Client: My target is an ADP-ribosylation factor from Hexamita inflata, and I have a 77-residue minibinder.

Target: MGSCCSFKTDLRVLLRGLDASGKTSILYKLFLNEIVNTIPTIGFNVETFKHKRHRVTFWDLGGSTHLRQLWFRYYQNTDFIIYVIDSSETAQYRINEVKEEIHEISNNNLIKDLPLVILANKSDIQKLSTEEIIDLYNLDSINQVCKIFSTSIYDRESILSVVDWICTV

Starting binder: NEEDFNLLDEMLDLKLEIRERIEETPEHREELMALLEEGRDLKSSFLQAMADGEVTEEVFEESERKYEDIRERFRNL

Folding the sequences together gives this model.
């Protein structure tokens, strides 16, 4: 059943995380090799790439609230949520912001039932182990969390493993 | 509206096709990279218009014409 990849299977992934978590850089590493010049985030972006037999669309909400009229459409068609955590973060207010965002996801009726995948990003400069990240953000208590990966933009294979995993489930 | 999302999806598909051709062959690389940049700019401006609630019939038709122009130029390479 999971061994047969269907061609043209469309997967839509909602990419979340605080500014500077590396979520946008992850998107560029999956999608482009340096063709895109850096343009300040307009608060929302969407990109599509092909991975094996899947067309995978990632969309990145940014921090802007004026894009809310688009959110319901994308939430209704989302297959996975990826939340990117800066695993090197030590500032308590930033840690609290992440906890609040993950809580908001778990309480949003449109997306609370979607699989939530956590990326413990910046593993190249990570100060905390994966187990310490789980404890710090209390991730074991969040039923929606189904998988946790350690990632770095300097390790493309770590990022591709995430895409491989979402394409097989 | 549904037509707006469909056009956005077509823009994303076109960008994917252009990028794949660039990866497959060095032929026409400069022209293909220019088309990819044009496609990126078109997608970004259309997405901004969608976010602002400003996809009028005129904006939609202009965006569709630009999409078709990029697509035709790509096919001729």
């Amino acid at each position: 059943m999971g061994s047969c990849c269907s061609f043209k299977t469309d997967l839509r992934v909602l990419l979340r995380g605080l500014d500077a978590s590396g979520k946008t850089s992850i998107l560029y590493k999956l999608f482009l090799n340096e063709i895109v010049n850096t343009i300040p985030t307009i608060g929302f972006n969407v990109e599509t790439f092909k991975h094996k037999r899947h067309r995978v669309t990632f969309w990145d909400l940014g921090g802007s609230t004026h894009l809310r009229q688009l959110w319901f459409r994308y939430y209704q068609n989302t297959d996975f949520i990826i939340y990117v955590i800066d695993s090197s973060e030590t500032a308590q207010y930033r840690i609290n912001e992440v906890k609040e965002e993950i809580h908001e996801i778990s309480n949003n009726n449109l997306i609370k039932d979607l699989p939530l995948v956590i990326l413990a990003n910046k593993s190249d400069i990570q100060k905390l182990s994966t187990e310490e990240i789980i404890d710090l953000y209390n991730l074991d208590s969040i039923n929606q969390v189904c998988k946790i990966f350690s990632t770095s933009i300097y390790d493309r294979e770590s990022i591709l493993s995430v895409v491989d995993w979402i394409c097989t489930v | 509206n549904e037509e707006d999302f469909n056009l956005l999806d077509e823009m994303l598909d076109l960008k994917l096709e252009i990028r794949e051709r660039i990866e497959e062959t060095p032929e026409h690389r400069e022209e293909l990279m220019a088309l990819l940049e044009e496609g990126r700019d078109l997608k970004s401006s259309f997405l901004q218009a969608m976010a602002d609630g400003e996809v009028t019939e005129e904006v939609f038709e202009e965006s569709e014409r630009k999409y078709e122009d990029i697509r035709e130029r790509f096919r001729n390479l």

How does it sit?

Consultant: Binder helix 1 runs along the target's strand residues V46 to K50, with salt bridges to target R12, E47, R55 and R73. Helix 2 covers the target's I42 to N45 loop and L67. All structures and outcomes here are computed, with no experimental check.

Client: What about D9Y+E17D+Q48M? Binder D9 pairs with target R12, E17 has no steady partner, and Q48 rests on target I42.

Consultant: This is predicted to improve binding and becomes the template. Y9 lies against target R12, T57 and W59, hydrogen bonding to W59. D17 pairs with target R55, and M48 stays on I42. The ring's broader contact and the new charge pair may both contribute.

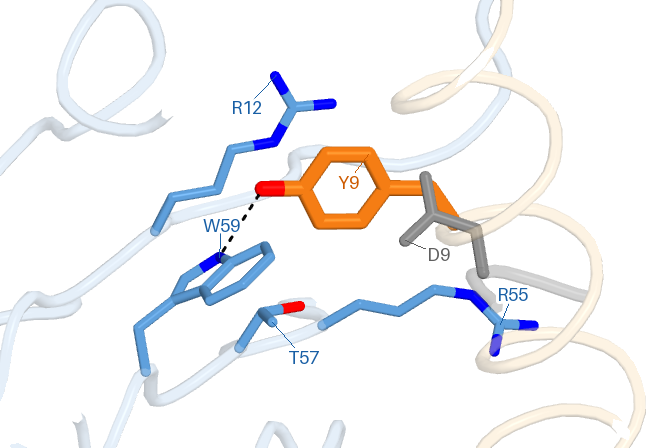
D9Y near target R12, T57 and W59, with the old side chain gray, the new one orange and target residues blue. Throughout, dashed lines are the polar contacts of just the one model drawn; some don't hold up in repeat predictions, and the text doesn't count them.

Client: And Y9E+L12F+M50I? Y9 has those contacts, L12 sits on target V46, and M50 lacks a steady partner.

Consultant: Expect a much weaker binder. No reliable pose emerges, so losing the ring or crowding target V46 are only guesses.

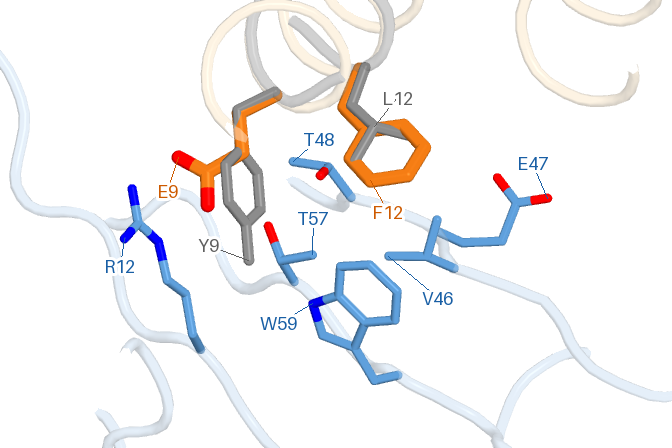
L12F and Y9E laid onto the template's pose, near target R12, V46 and W59.

Client: L16A+R19Y? L16 touches target F49, K50 and R55, while R19 touches target L32 and pairs with E34.

Consultant: This is expected to enhance affinity, and both substitutions join the template. The binder shifts, putting A16 against target T48 and K50, and Y19 against F31, L32 and E47. Binder D17 now pairs with target K50, and binder E23 with target R156. Alanine may make room while the ring covers a hydrophobic patch.

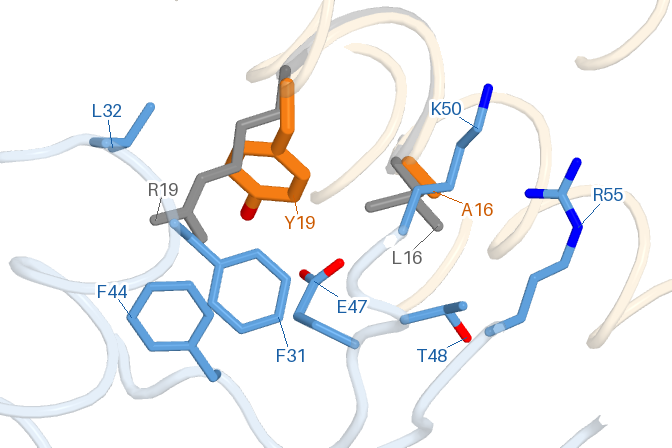
R19Y and L16A near target F31, L32, T48 and K50, with the old binder laid onto the new pose.

Client: F5V+E20Y+A51E? F5 contacts target L70 and Y74, E20 pairs with target K50, and A51 meets target H66 and L70.

Consultant: It ranks lower. In a shifted pose, V5 keeps only Y74, Y20 leans on K50 without a salt bridge, and E51 meets target L67. A charge beside leucine may be costly.

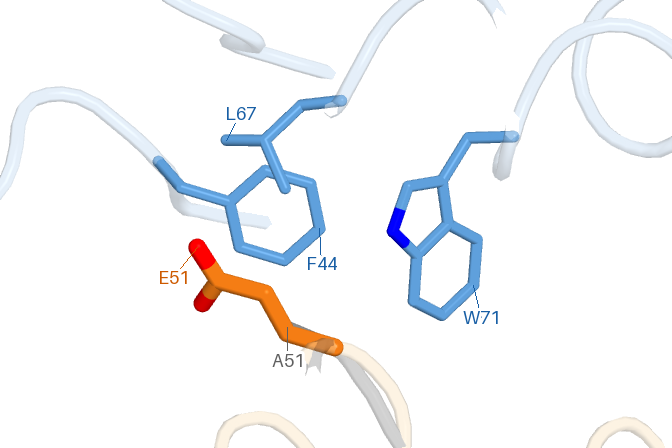
A51E near target F44, L67 and W71, with the old binder laid onto the new pose.

Client: D13E+R29I+R40A? These positions pair with target R55, E34 and E47 respectively, and R40 also hydrogen bonds to target G43's backbone.

Consultant: Binding is predicted to be severely impaired, and the placement is too uncertain to read. Removing two charge pairs at once could be responsible.

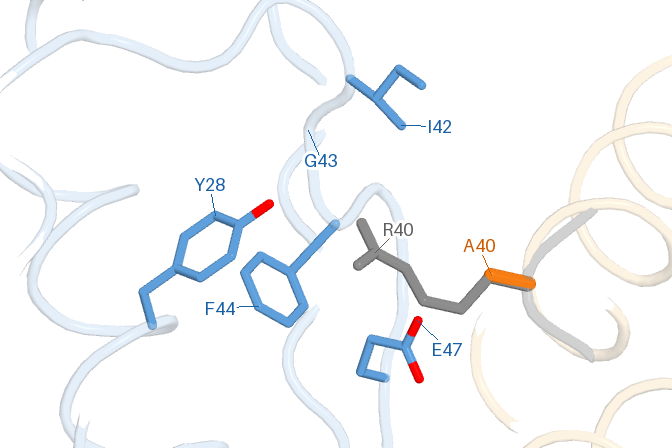
R40A laid onto the template's pose, near target G43 and E47.

Client: Y9M+L47F? Y9 now contacts target R12 and T57, and L47 sits against target N45, W59 and L67.

Consultant: That is expected to hurt badly. M9 only grazes the target, losing the hydrogen bond to R12, while F47 contacts target F44, W59, L67 and L70. The ring's reach at 47 may not repay the loss at 9, or may itself fit poorly.

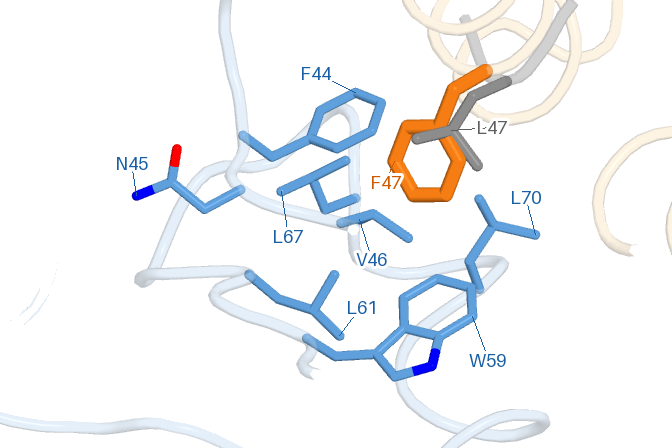
L47F among target F44, W59, L67 and L70.

Client: D13A+E20S? D13 pairs with target R55, and E20 with target K50.

Consultant: The pair is expected to reduce affinity. A13 still touches R55 and S20 skims K50, but both salt bridges go, the likely cost.

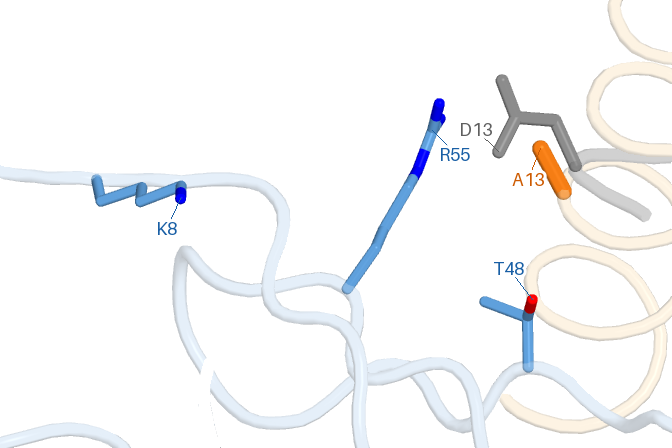
D13A near target T48 and R55.

Client: N6P+D17E+R40Q? N6 has no steady contact, D17 pairs with target K50, and R40 holds target G43 and E47.

Consultant: It ranks about level, and the template stays. P6 has no steady contact either, E17 pairs with target K50 and R55, and Q40 just brushes I42 and E47. R40's bonds seem dispensable here, perhaps offset by E17.

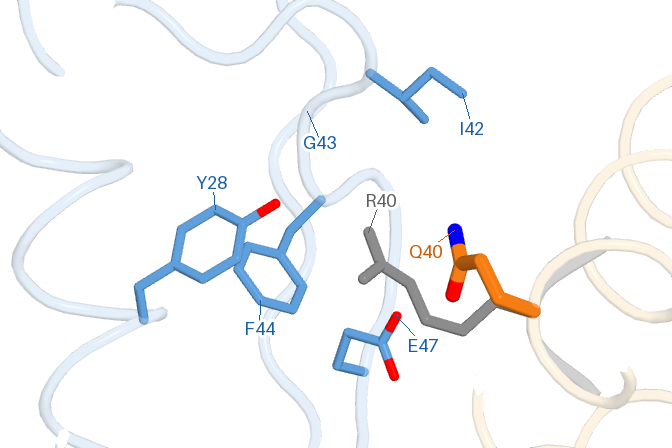
R40Q near target I42, G43 and E47.

Client: Then D17E+Y19R+R40Q? D17 and R40 start as before, and Y19 covers target F31, L32 and E47.

Consultant: This is expected to be a weaker binder. The pose moves, and E17 and Q40 make only glancing contact. R19 keeps F31 and hydrogen bonds to target T48's backbone, but leaves L32. Since the other two substitutions were tolerated alongside N6P, suspicion falls on losing tyrosine.

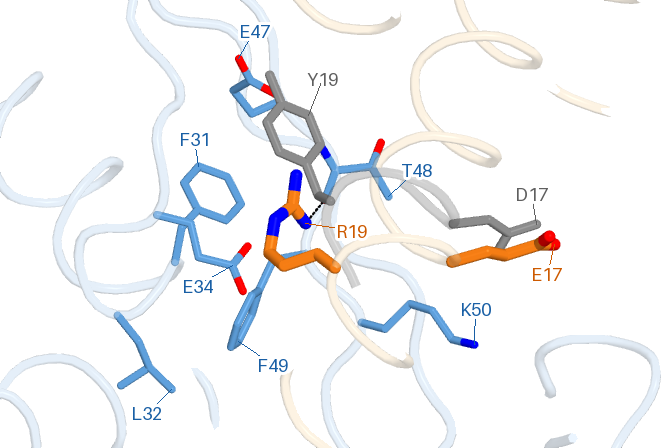
Y19R and D17E near target F31, L32, T48 and K50.

Client: N1D+Y19L+R40S? N1 grazes target Y74, with Y19 and R40 placed as before.

Consultant: The design is predicted to impair binding. The binder shifts, D1 grazes target R73, S40 has no steady partner, and L19 keeps only F31. Leucine probably covers too little of that patch.

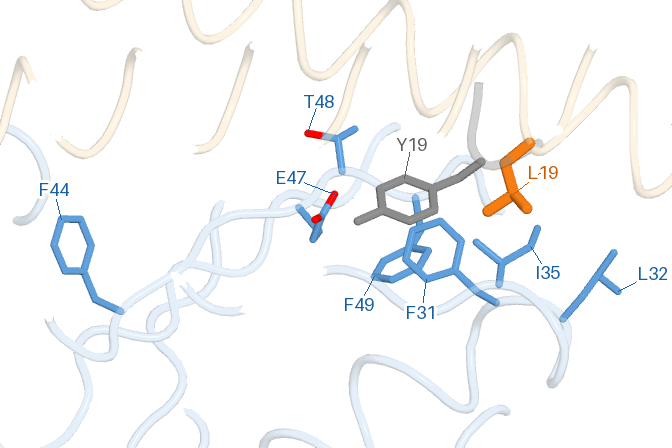
Y19L near target F31, L32 and E47.

Client: R29Q+L36A+S44G? R29 pairs with target E34, while L36 and S44 lightly touch target L32 and N45.

Consultant: It ranks far lower. The pose changes, and none of the three keeps a steady contact. The lost salt bridge may matter, and glycine could loosen helix 2.

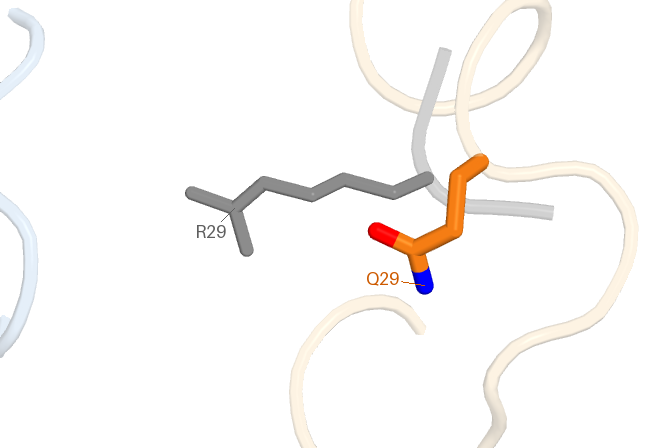
R29Q with the old binder laid onto the new pose, and no target residue close enough to draw.

Client: R40I+L47W+M50W? R40 holds target G43 and E47, L47 meets target N45, W59 and L67, and M50 skims target L70 and R73.

Consultant: A sharp reduction in affinity is expected. I40 hardly engages, W47 contacts target V46, W59 and L70, and W50 rests on L70. Binder K43 loses its hydrogen bond to V46's backbone, so the bulky rings may displace helix 2 locally.

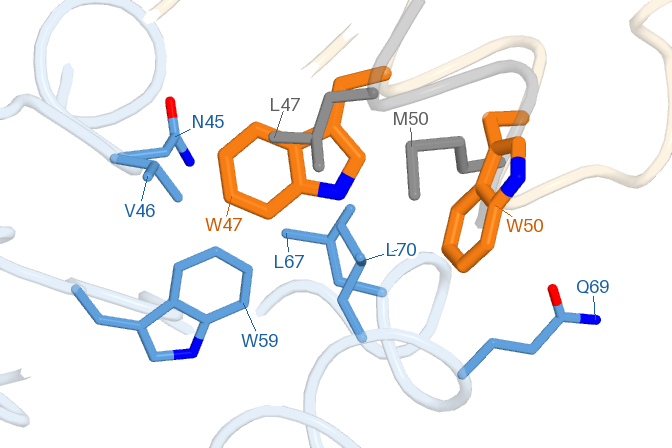
L47W and M50W near target V46, W59 and L70.

Client: D13R+Y19W? D13 pairs with target R55, and Y19 covers target F31, L32 and E47.

Consultant: This should be a much weaker binder by prediction. In a shifted pose, R13 brings positive charge beside R55, and W19 merely brushes target F31 and E34. Repulsion and an oversized ring are both plausible causes.

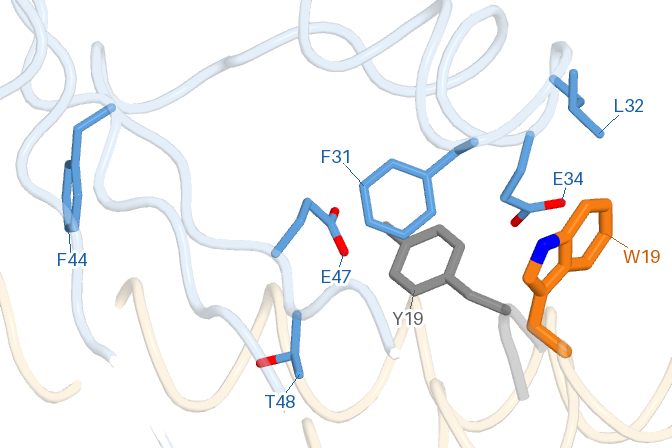
Y19W near target F31, L32 and E34.

Client: F5L+E20H? F5 lies on target L70 and Y74, and E20 pairs with target K50.

Consultant: Predicted binding is about unchanged, so the template stands. L5 keeps Y74, H20 hydrogen bonds to K50's backbone, and binder D13 picks up a salt bridge to K50, possibly compensating.

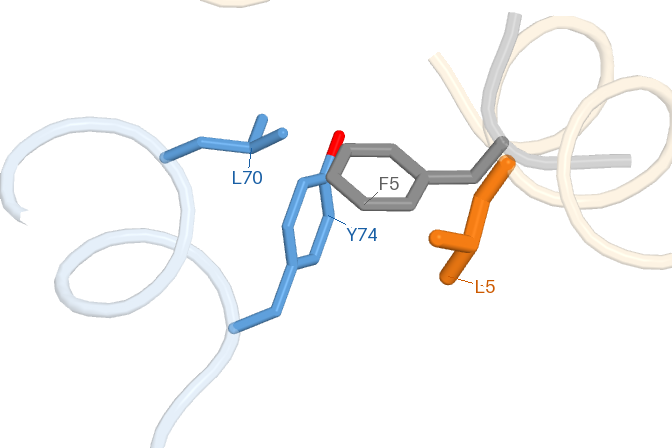
F5L near target L70 and Y74.

Client: N1D+L8W+E20K? N1 grazes target Y74, L8 touches target W59, and E20 pairs with target K50.

Consultant: These are expected to hurt considerably. W8 reaches target V46 and W59, but D1 and K20 lack steady contacts, and binder Y9 no longer lies against target R12. K50 may repel the new lysine, and W8 may disturb its neighbors.

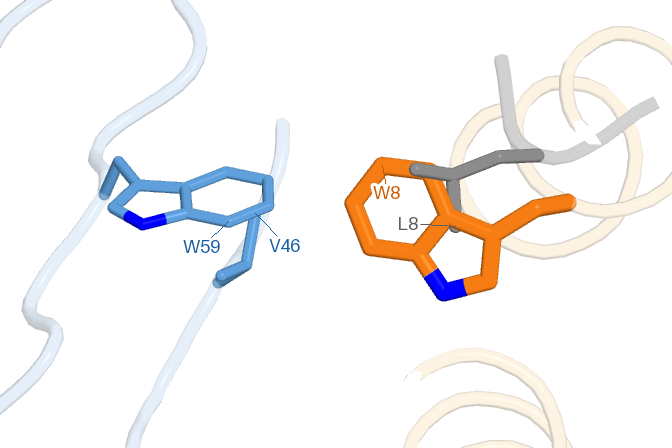
L8W near target V46 and W59.

Client: F5W+K15R+E23L? F5 lies on target L70 and Y74, K15 pairs with target E47, and E23 with target R156.

Consultant: This is expected to be a stronger binder and becomes the template. W5 spans target W59, L70 and R73, R15 keeps the E47 pair, and L23 trades its salt bridge for contact with target F31, L32 and N33. Binder Y19 gains a hydrogen bond to E47. Better hydrophobic coverage at both ends of helix 1 is a likely reason, though no substitution is isolated.

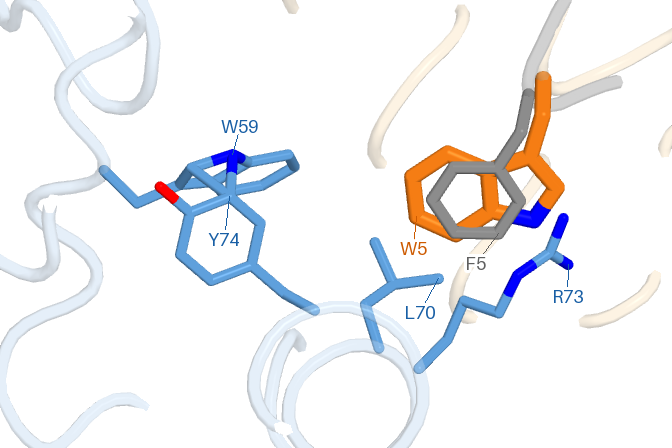
F5W near target W59, L70, R73 and Y74.

Client: Which design is best overall?

Consultant: That one, carrying F5W+D9Y+K15R+L16A+E17D+R19Y+E23L+Q48M. It ranks far higher than the start, with a confidently modelled interface.

Final binder: NEEDWNLLYEMLDLRADIYERILETPEHREELMALLEEGRDLKSSFLMAMADGEVTEEVFEESERKYEDIRERFRNL

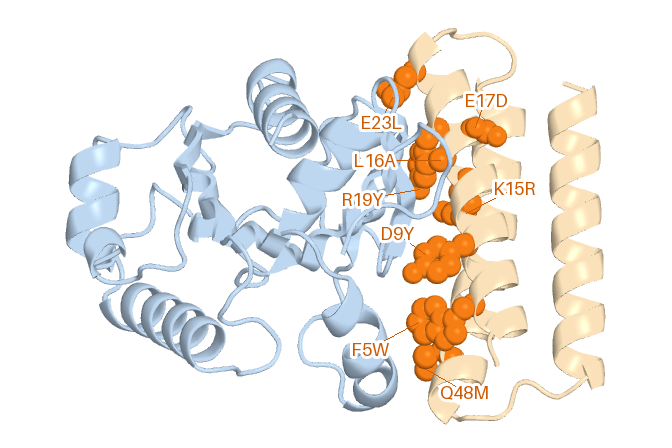
The final complex, with the target pale blue, the binder pale orange and side chains that differ from the start as orange spheres.

Client: What does this target want from a binder?

Consultant: The predictions favor covering two hydrophobic patches. Binder Y19 and L23 suit target F31 and L32, while binder W5, L47, M48 and A51 cover the area around target W59, L67 and L70. Between them, they favor leucine at binder position 12, a small residue at 16, acids at 13, 17 and 20 facing target R55 and K50, and bases at 15 and 29 facing target E47 and E34. Histidine at 20 appears tolerable. Designs replacing Y9 rank far lower, although it is not a main contact in the final model.

They disfavor positive charge at binder 13 or 20, large rings at 8 or 47, and arginine, leucine or tryptophan in place of Y19. Since substitutions come in groups, each single-position preference remains an inference.